The starting design was a 120-residue nanobody set against a bacterial winged helix-turn-helix domain-containing protein, with all three CDR loops on a largely helical surface. Every structure and outcome described here was predicted by a model, and none was measured.

Target: MSYAEFKSAIQHHLRKNRQGATWVELREALALPYDRACPEWTRRLEEEIGLVRRKGSGRALVWVLSSSSAAPSRAPQT

Starting nanobody: QVQLVESGGGLVQAGGSLRLSCAASGSIDDIFTMGWYRQAPGKQREVVATSIVGLFTQYADSVKGRFTISRDNDKNTVDLQMNNLKPEDTADYYCRAYDTNTDRPNRLYWGQGTQVTVSS

A model of the two together, with the target as the first chain:
Amino acid sequence: MSYAEFKSAIQHHLRKNRQGATWVELREALALPYDRACPEWTRRLEEEIGLVRRKGSGRALVWVLSSSSAAPSRAPQT
Amino acid sequence: QVQLVESGGGLVQAGGSLRLSCAASGSIDDIFTMGWYRQAPGKQREVVATSIVGLFTQYADSVKGRFTISRDNDKNTVDLQMNNLKPEDTADYYCRAYDTNTDRPNRLYWGQGTQVTVSS
């Protein structure tokens, strides 16, 4: 799986699941064989799509998108 | 609820081909991934091929170049074309679907499985 494919799948899933997901839940949803998320790819997601990993009600970090909703976007107004 | 039904398994000689099919029925709303897993006797279940909704496919290294997954959203089916089959491909093959709909307590669905036996 390329980084671009990983990014698009994570973004698609978290846009539909705005409450967030743990890594285990993401691995299950994407059917990934990896035990752990790649740290470099995780940092890139934080920079590129506004990924935030927060402590939730459980022990595992919850992955959420910190930017505004995935509503259809036009070019940003400045 | 989503129900998954596999078909197309059977006995085939090494080097042969089979095509597995999985039909999804029931309350099909927001299926994110569909794919194929397999479990050989005495081994853990492993991912074979996955189709992620309109984005891309992934394959286990052991099947790349020999197996092709295809998805038909109109028929709610996912097929696995298996070419150049080897004895080590012998396993129970399971269809798996993941629904992103958060209104459901269980979002992961499995078929009952179909047996593939590859003779040498």
């Amino acid at each position: 799986m390329s980084y671009a494919e990983f990014k698009s799948a994570i973004q698609h899933h978290l846009r539909k699941n705005r409450q967030g997901a743990t890594w285990v839940e993401l691995r299950e949803a994407l059917a990934l064989p990896y035990d752990r998320a790649c740290p470099e790819w995780t940092r890139r997601l934080e920079e590129e799509i506004g990924l935030v990993r927060r402590k939730g009600s459980g022990r595992a970090l919850v992955w959420v998108l910190s930017s505004s909703s995935a509503a259809p976007s036009r070019a940003p107004q400045t | 609820q989503v129900q998954l039904v596999e078909s197309g398994g059977g006995l085939v000689q090494a080097g042969g081909s089979l095509r597995l099919s999985c039909a999804a029925s029931g309350s099909i709303d927001d299926i994110f991934t569909m794919g194929w897993y397999r479990q050989a006797p005495g081994k853990q279940r492993e991912v074979v091929a996955t189709s992620i909704v309109g984005l891309f496919t992934q394959y286990a290294d052991s099947v790349k170049g020999r197996f092709t997954i295809s998805r038909d959203n109109d028929k709610n089916t996912v097929d696995l074309q298996m070419n150049n089959l080897k004895p080590e491909d012998t396993a129970d093959y399971y269809c798996r679907a993941y629904d992103t709909n958060t209104d459901r307590p269980n979002r992961l669905y499995w078929g009952q499985g179909t047996q593939v036996t590859v003779s040498s």

Numbering runs sequentially along each chain, without an antibody scheme. In CDR1, the binder's Phe32 lay against target His12, His13, Ala29 and Leu30, while its Asp30 formed a salt bridge with target Lys16. CDR2 covered target Met1, Glu5 and Ala9, and CDR3 reached target His13, Asn17, Glu28 and Ala29. Each mutation was made on the running best, initially this design.

The first design carried p.Ile52Val in CDR2, where isoleucine had only grazed target Leu30. This form was predicted to grip the target more tightly, and it became the running best. Val52 packed against that leucine, and the binder's framework Tyr37 reached target Ala31. Trimming a methylene perhaps let the surfaces settle closer.

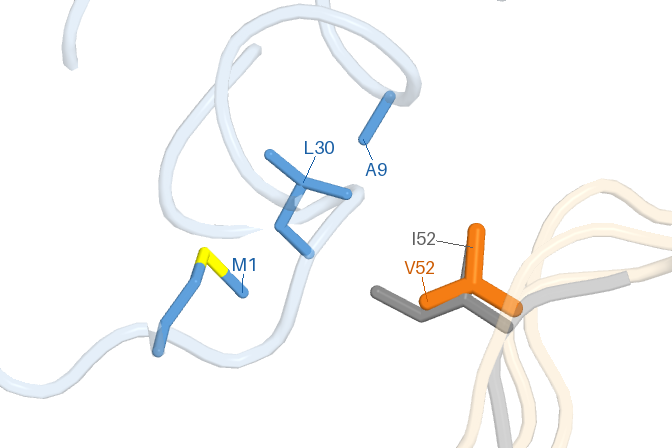
The p.Ile52Val site with target Met1, Ala9 and Leu30, showing the old side chain in gray, the new in orange and target residues in blue. The close-ups each come from a single predicted structure, whose polar contacts are dashed; the discussion ignores those that don't recur across predictions.

Next came p.Tyr98Arg/p.Arg104Lys in CDR3. Tyr98 had rested on target His13, Glu28 and Ala29, whereas Arg104 had no lasting contact. The prediction was a far worse binder, and the model could not place it reliably. Losing the aromatic ring is the likelier cause, although the mutations were not separated.

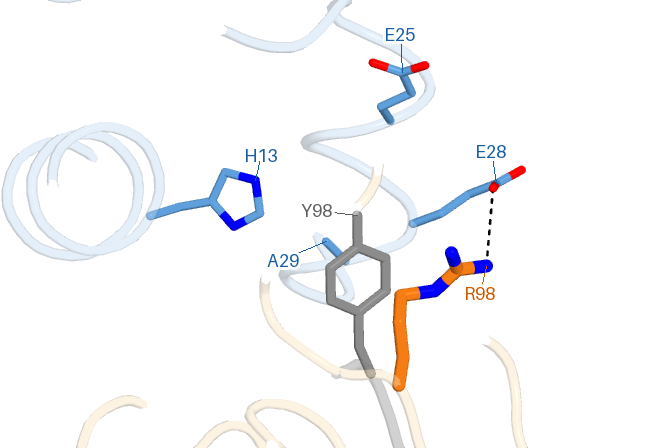
The p.Tyr98Arg site with target His13, Glu25, Glu28 and Ala29.

In CDR1, p.Phe32Val replaced a ring that now touched target Ala9, His12, His13, Ala29 and Leu30. The predicted call was sharply reduced binding, with no dependable binding mode. Valine is hydrophobic too, but probably too short to span this patch.

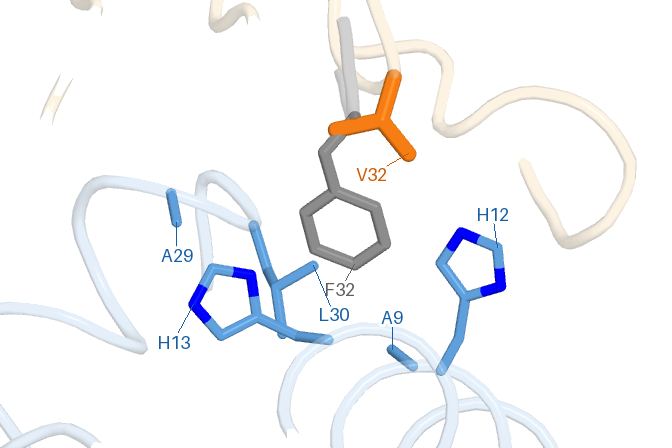
The p.Phe32Val site with target Ala9, His12, His13, Ala29 and Leu30.

The design p.Phe32Pro/p.Thr100Trp changed the same ring along with a CDR3 threonine that brushed target His13 and Asn17. By the model's account, it likely diminished binding. The binder shifted and Pro32 made no stable contact, while Trp100 lay on target His12, His13, Lys16 and Leu30 and hydrogen-bonded to the backbone of Ala29. The indole seemed to occupy part of the vacated patch without fully replacing phenylalanine.

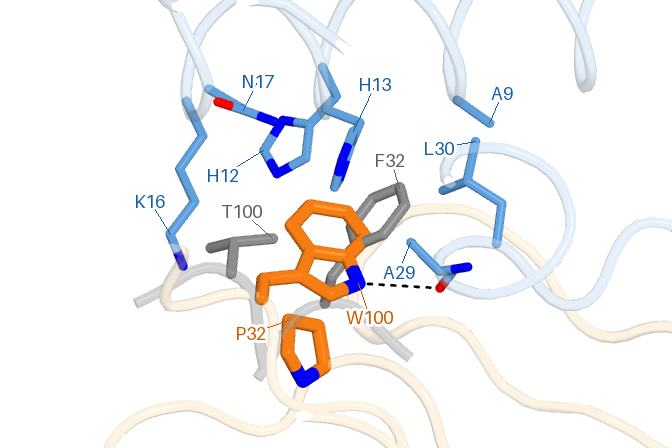
The p.Phe32Pro/p.Thr100Trp sites with target His12, His13, Lys16, Asn17, Ala29 and Leu30.

With p.Phe32Asn/p.Thr100Ile, the broadly packed ring and lightly touching threonine were exchanged again. This variant was expected to bind more weakly than the running best. Asn32 only skimmed target His12 and Leu30, Ile100 packed on target His13 and Lys16, and the binder's Tyr98 and Leu108 left target Glu28. A small polar amide presumably covered the patch poorly.

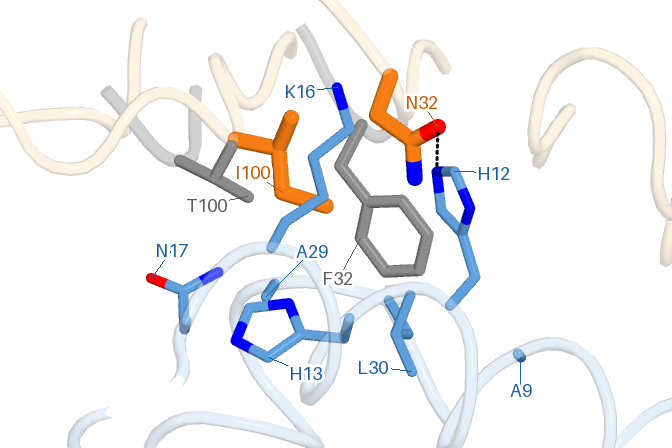
The p.Phe32Asn/p.Thr100Ile sites with target His12, His13, Lys16, Asn17 and Leu30.

In p.Asp30Glu/p.Phe56Tyr, the aspartate had paired with target Lys16, and the CDR2 phenylalanine had covered target Met1, Glu5 and Ala9. Built from the running best, this was the weaker predicted binder. Glu30 kept the salt bridge, and Tyr56 traded target Ala9 for a hydrogen bond to the backbone of target Leu30. The binder's Phe32 lost target Ala9, His13 and Ala29, so either longer side chain may have nudged it out of place.

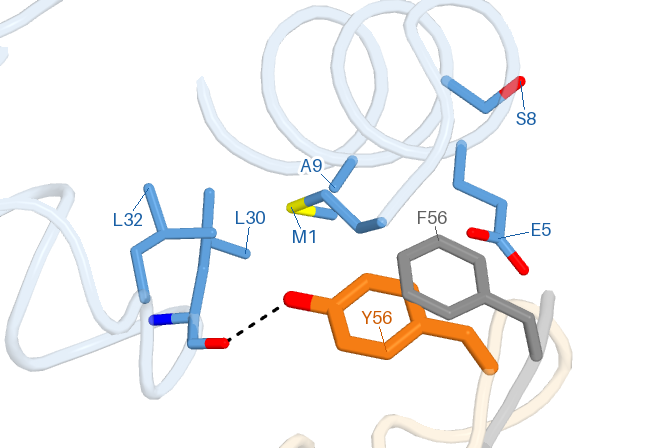
The p.Phe56Tyr site with target Met1, Glu5, Ala9 and Leu30.

The mutation p.Arg96Leu removed a CDR3 arginine that hydrogen-bonded to the backbone of target Glu28. This form was predicted to hold the target far less tightly, and no convincing complex emerged. Leucine's side chain cannot donate that bond, which may have anchored the loop.

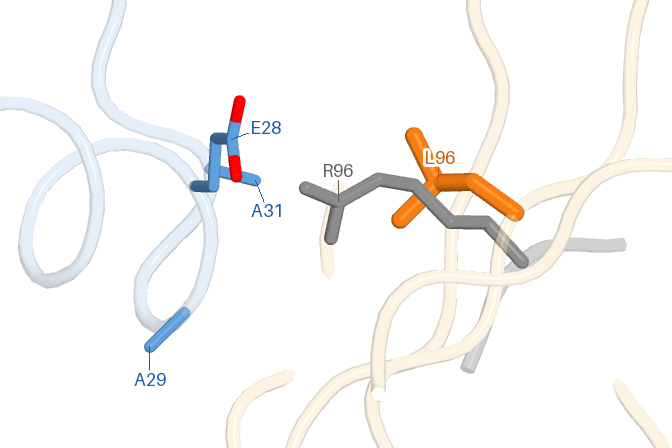
The p.Arg96Leu site with target Glu28, Ala29 and Ala31.

In CDR2, p.Thr57Ser/p.Gln58Met changed a threonine with no persistent contact and a glutamine that touched target Met1 and hydrogen-bonded to Glu5. The model indicated a better binder, and both mutations were carried forward. Ser57 stayed uninvolved, while Met58 gave up the hydrogen bond and packed on target Met1 and Leu32. A flexible nonpolar chain plausibly suited these hydrophobic neighbors, though serine's contribution was not isolated.

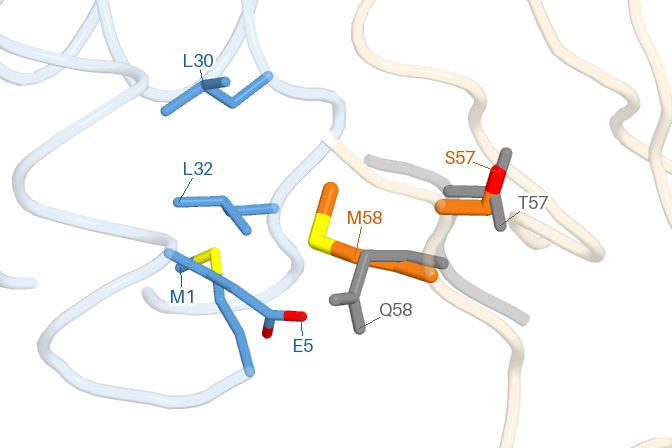
The p.Thr57Ser/p.Gln58Met sites with target Met1, Glu5, Leu30 and Leu32.

The design p.Phe32His/p.Arg96Asp altered both the ring spanning the target's helices and the arginine bonded to the backbone of target Glu28. The predicted call was greatly reduced binding, without a trustworthy placement. Histidine is smaller and more polar than phenylalanine, and aspartate would bring negative charge near the target's glutamate. Either could have been responsible.

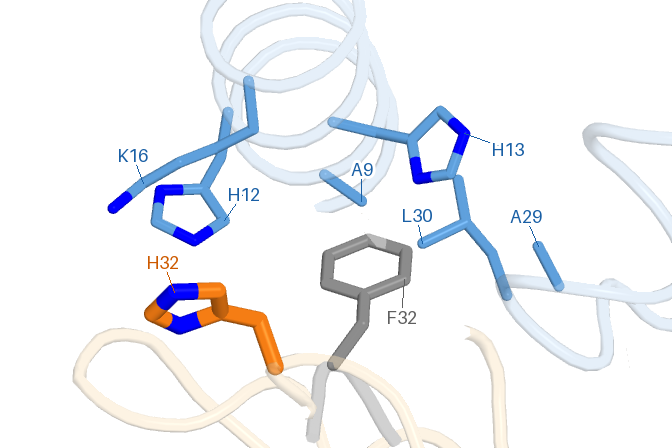
The p.Phe32His site with target Ala9, His12, His13, Ala29 and Leu30.

Then came p.Leu55Phe/p.Leu108Phe, at a CDR2 leucine touching target His12 and a CDR3 leucine touching target Glu28. According to the model, binding likely fell a long way. The rings kept those partners, with Phe55 adding target Ser8 and Phe108 adding target Ala29. However, the binder's Asp30 lost its salt bridge, its Phe32 left target Ala29, and its Tyr98 left target Glu28. The extra bulk may have displaced more valuable contacts.

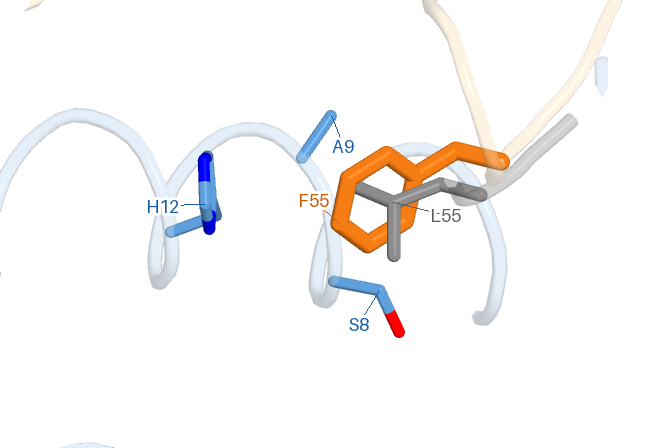
The p.Leu55Phe site with target Ser8, Ala9 and His12.

The design p.Phe56Tyr/p.Leu108Met changed the ring over target Met1, Glu5 and Ala9 and the leucine against target Glu28. It was expected to bind much more weakly than the running best. No reliable arrangement was found, leaving no contacts to show which mutation mattered.

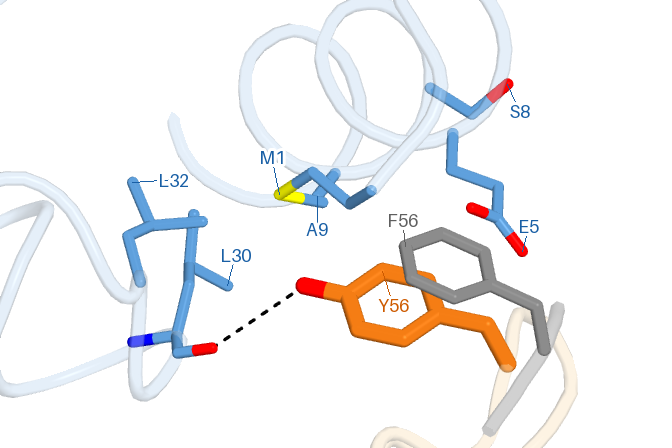
The p.Phe56Tyr site with target Met1, Glu5, Ser8 and Ala9.

The mutation p.Phe56Tyr was then made alone, again at the ring covering target Met1, Glu5 and Ala9. Against the running best, it was by far the weaker predicted binder. Tyr56 kept those partners, but the binder's Phe32 lost target His13, its Thr33 lost target Leu30, and its Tyr37 lost target Ala31. The added hydroxyl alone sufficed, perhaps because accommodating it disturbed packing elsewhere.

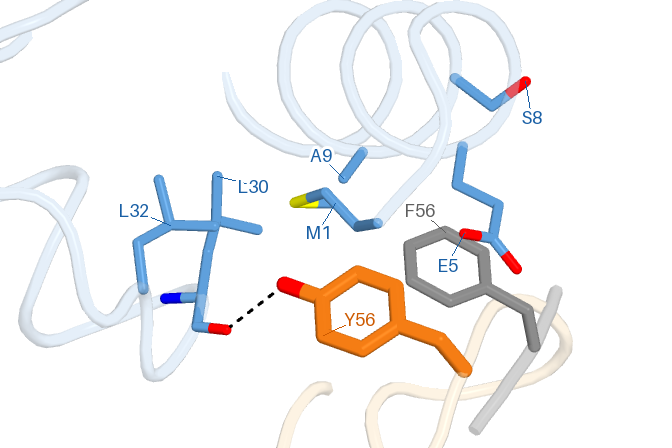
The p.Phe56Tyr site with target Met1, Glu5, Ala9, Leu30 and Leu32.

In p.Phe32Leu/p.Thr100Ser, the central CDR1 ring was replaced together with a threonine that by now hydrogen-bonded to target His13 and Asn17. This form was predicted to grip less tightly. Leu32 retained target His13, Ala29 and Leu30 but missed Ala9 and His12, and Ser100 kept only a bond from its backbone to target Asn17. Both smaller residues seemed to do just part of the original job.

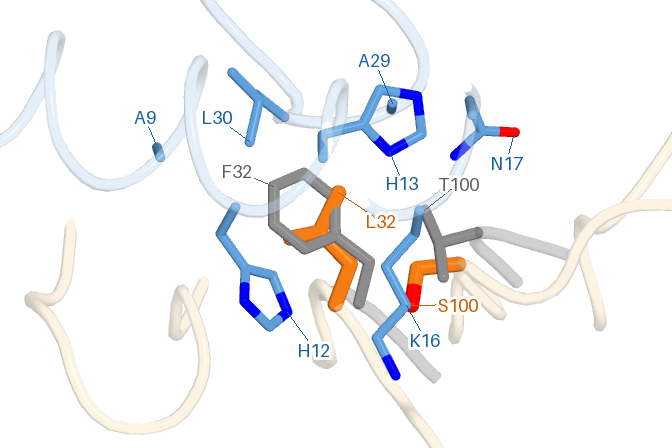
The p.Phe32Leu/p.Thr100Ser sites with target Ala9, His12, His13, Asn17, Ala29 and Leu30.

The design p.Ile28Thr/p.Thr102Pro changed a CDR1 isoleucine with no regular contact and a CDR3 threonine that touched target Asn17 and hydrogen-bonded to Gln19. The prediction was a better binder, which became the running best. Thr28 remained uninvolved, Pro102 packed on target Lys16 and Asn17, and the binder's Tyr98 regained target His13. Proline may have stiffened the loop in a useful shape, though neither mutation was tried alone.

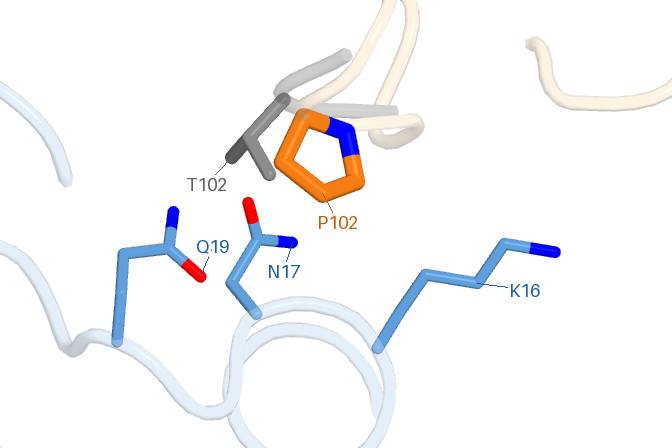
The p.Thr102Pro site with target Lys16, Asn17 and Gln19.

In CDR3, p.Thr100Trp/p.Asn101Tyr replaced the threonine that bonded to target His13 and Asn17 and packed on Lys16, plus an asparagine that grazed that lysine. The predicted call was a steep loss of binding. Trp100 touched only target His13, Tyr101 found no steady partner, and the binder's Asp30 lost its salt bridge. With the binder's Phe32 still present, the indole probably lacked the room it had found earlier.

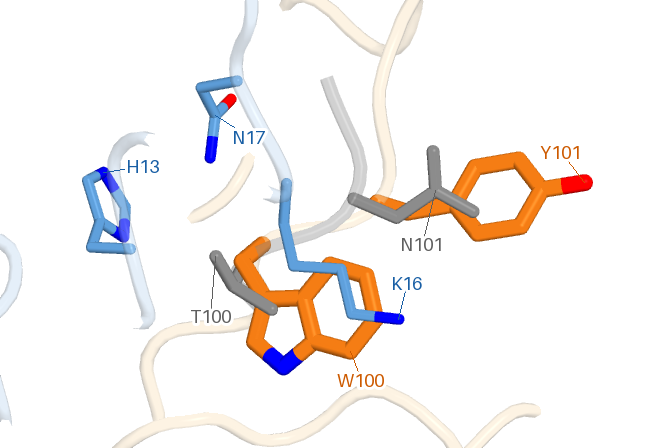
The p.Thr100Trp/p.Asn101Tyr sites with target His13, Lys16 and Asn17.

The mutation p.Leu108Phe, on its own, enlarged the CDR3 residue resting on target Glu28. From what the model said, it likely diminished binding. Phe108 kept that contact, but the binder's Tyr98 lost it, and its Phe32 lost target Ala29. The same losses had accompanied this ring before, suggesting that it crowded its neighbors.

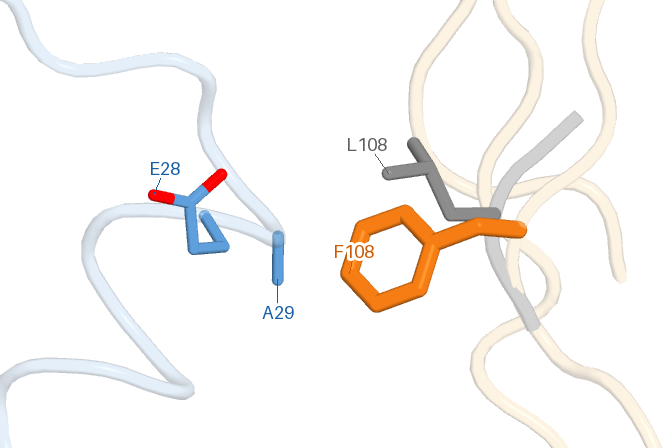
The p.Leu108Phe site with target Glu28 and Ala29.

The best design overall was therefore p.Ile28Thr/p.Ile52Val/p.Thr57Ser/p.Gln58Met/p.Thr102Pro. It was predicted to bind far better than the start, with a confidently modelled interface.

Final nanobody: QVQLVESGGGLVQAGGSLRLSCAASGSTDDIFTMGWYRQAPGKQREVVATSVVGLFSMYADSVKGRFTISRDNDKNTVDLQMNNLKPEDTADYYCRAYDTNPDRPNRLYWGQGTQVTVSS

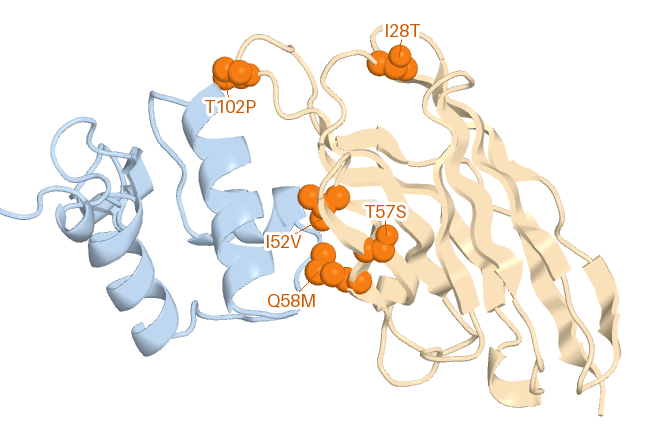
The whole final complex, with the target in pale blue, the binder in pale orange and side chains that differ from the start as orange spheres.

For this target, the predictions favored a binder with phenylalanine at position 32, spanning target Ala9, His12, His13, Ala29 and Leu30, and another at 56, over target Met1, Glu5 and Ala9. They also favored Tyr98 across target His13, Glu28 and Ala29, and Arg96 bonded to the backbone of target Glu28. Around this core, the preferred designs kept the binder's Asp30 paired with target Lys16 and its small, polar Thr100 bonded to target His13 and Asn17. They carried a compact valine at 52, a nonpolar methionine at 58 and a proline at 102, the last two supported only by paired mutations.

The predictions argued against smaller or more polar residues at binder position 32, a hydroxyl on the ring at 56, loss of arginine at 96 and an aromatic ring at 108. Designs with added bulk at 55, 100 or 101 also fared worse, though always alongside another mutation. New contacts at the rim were generally a poor predicted trade when they loosened the central aromatic packing.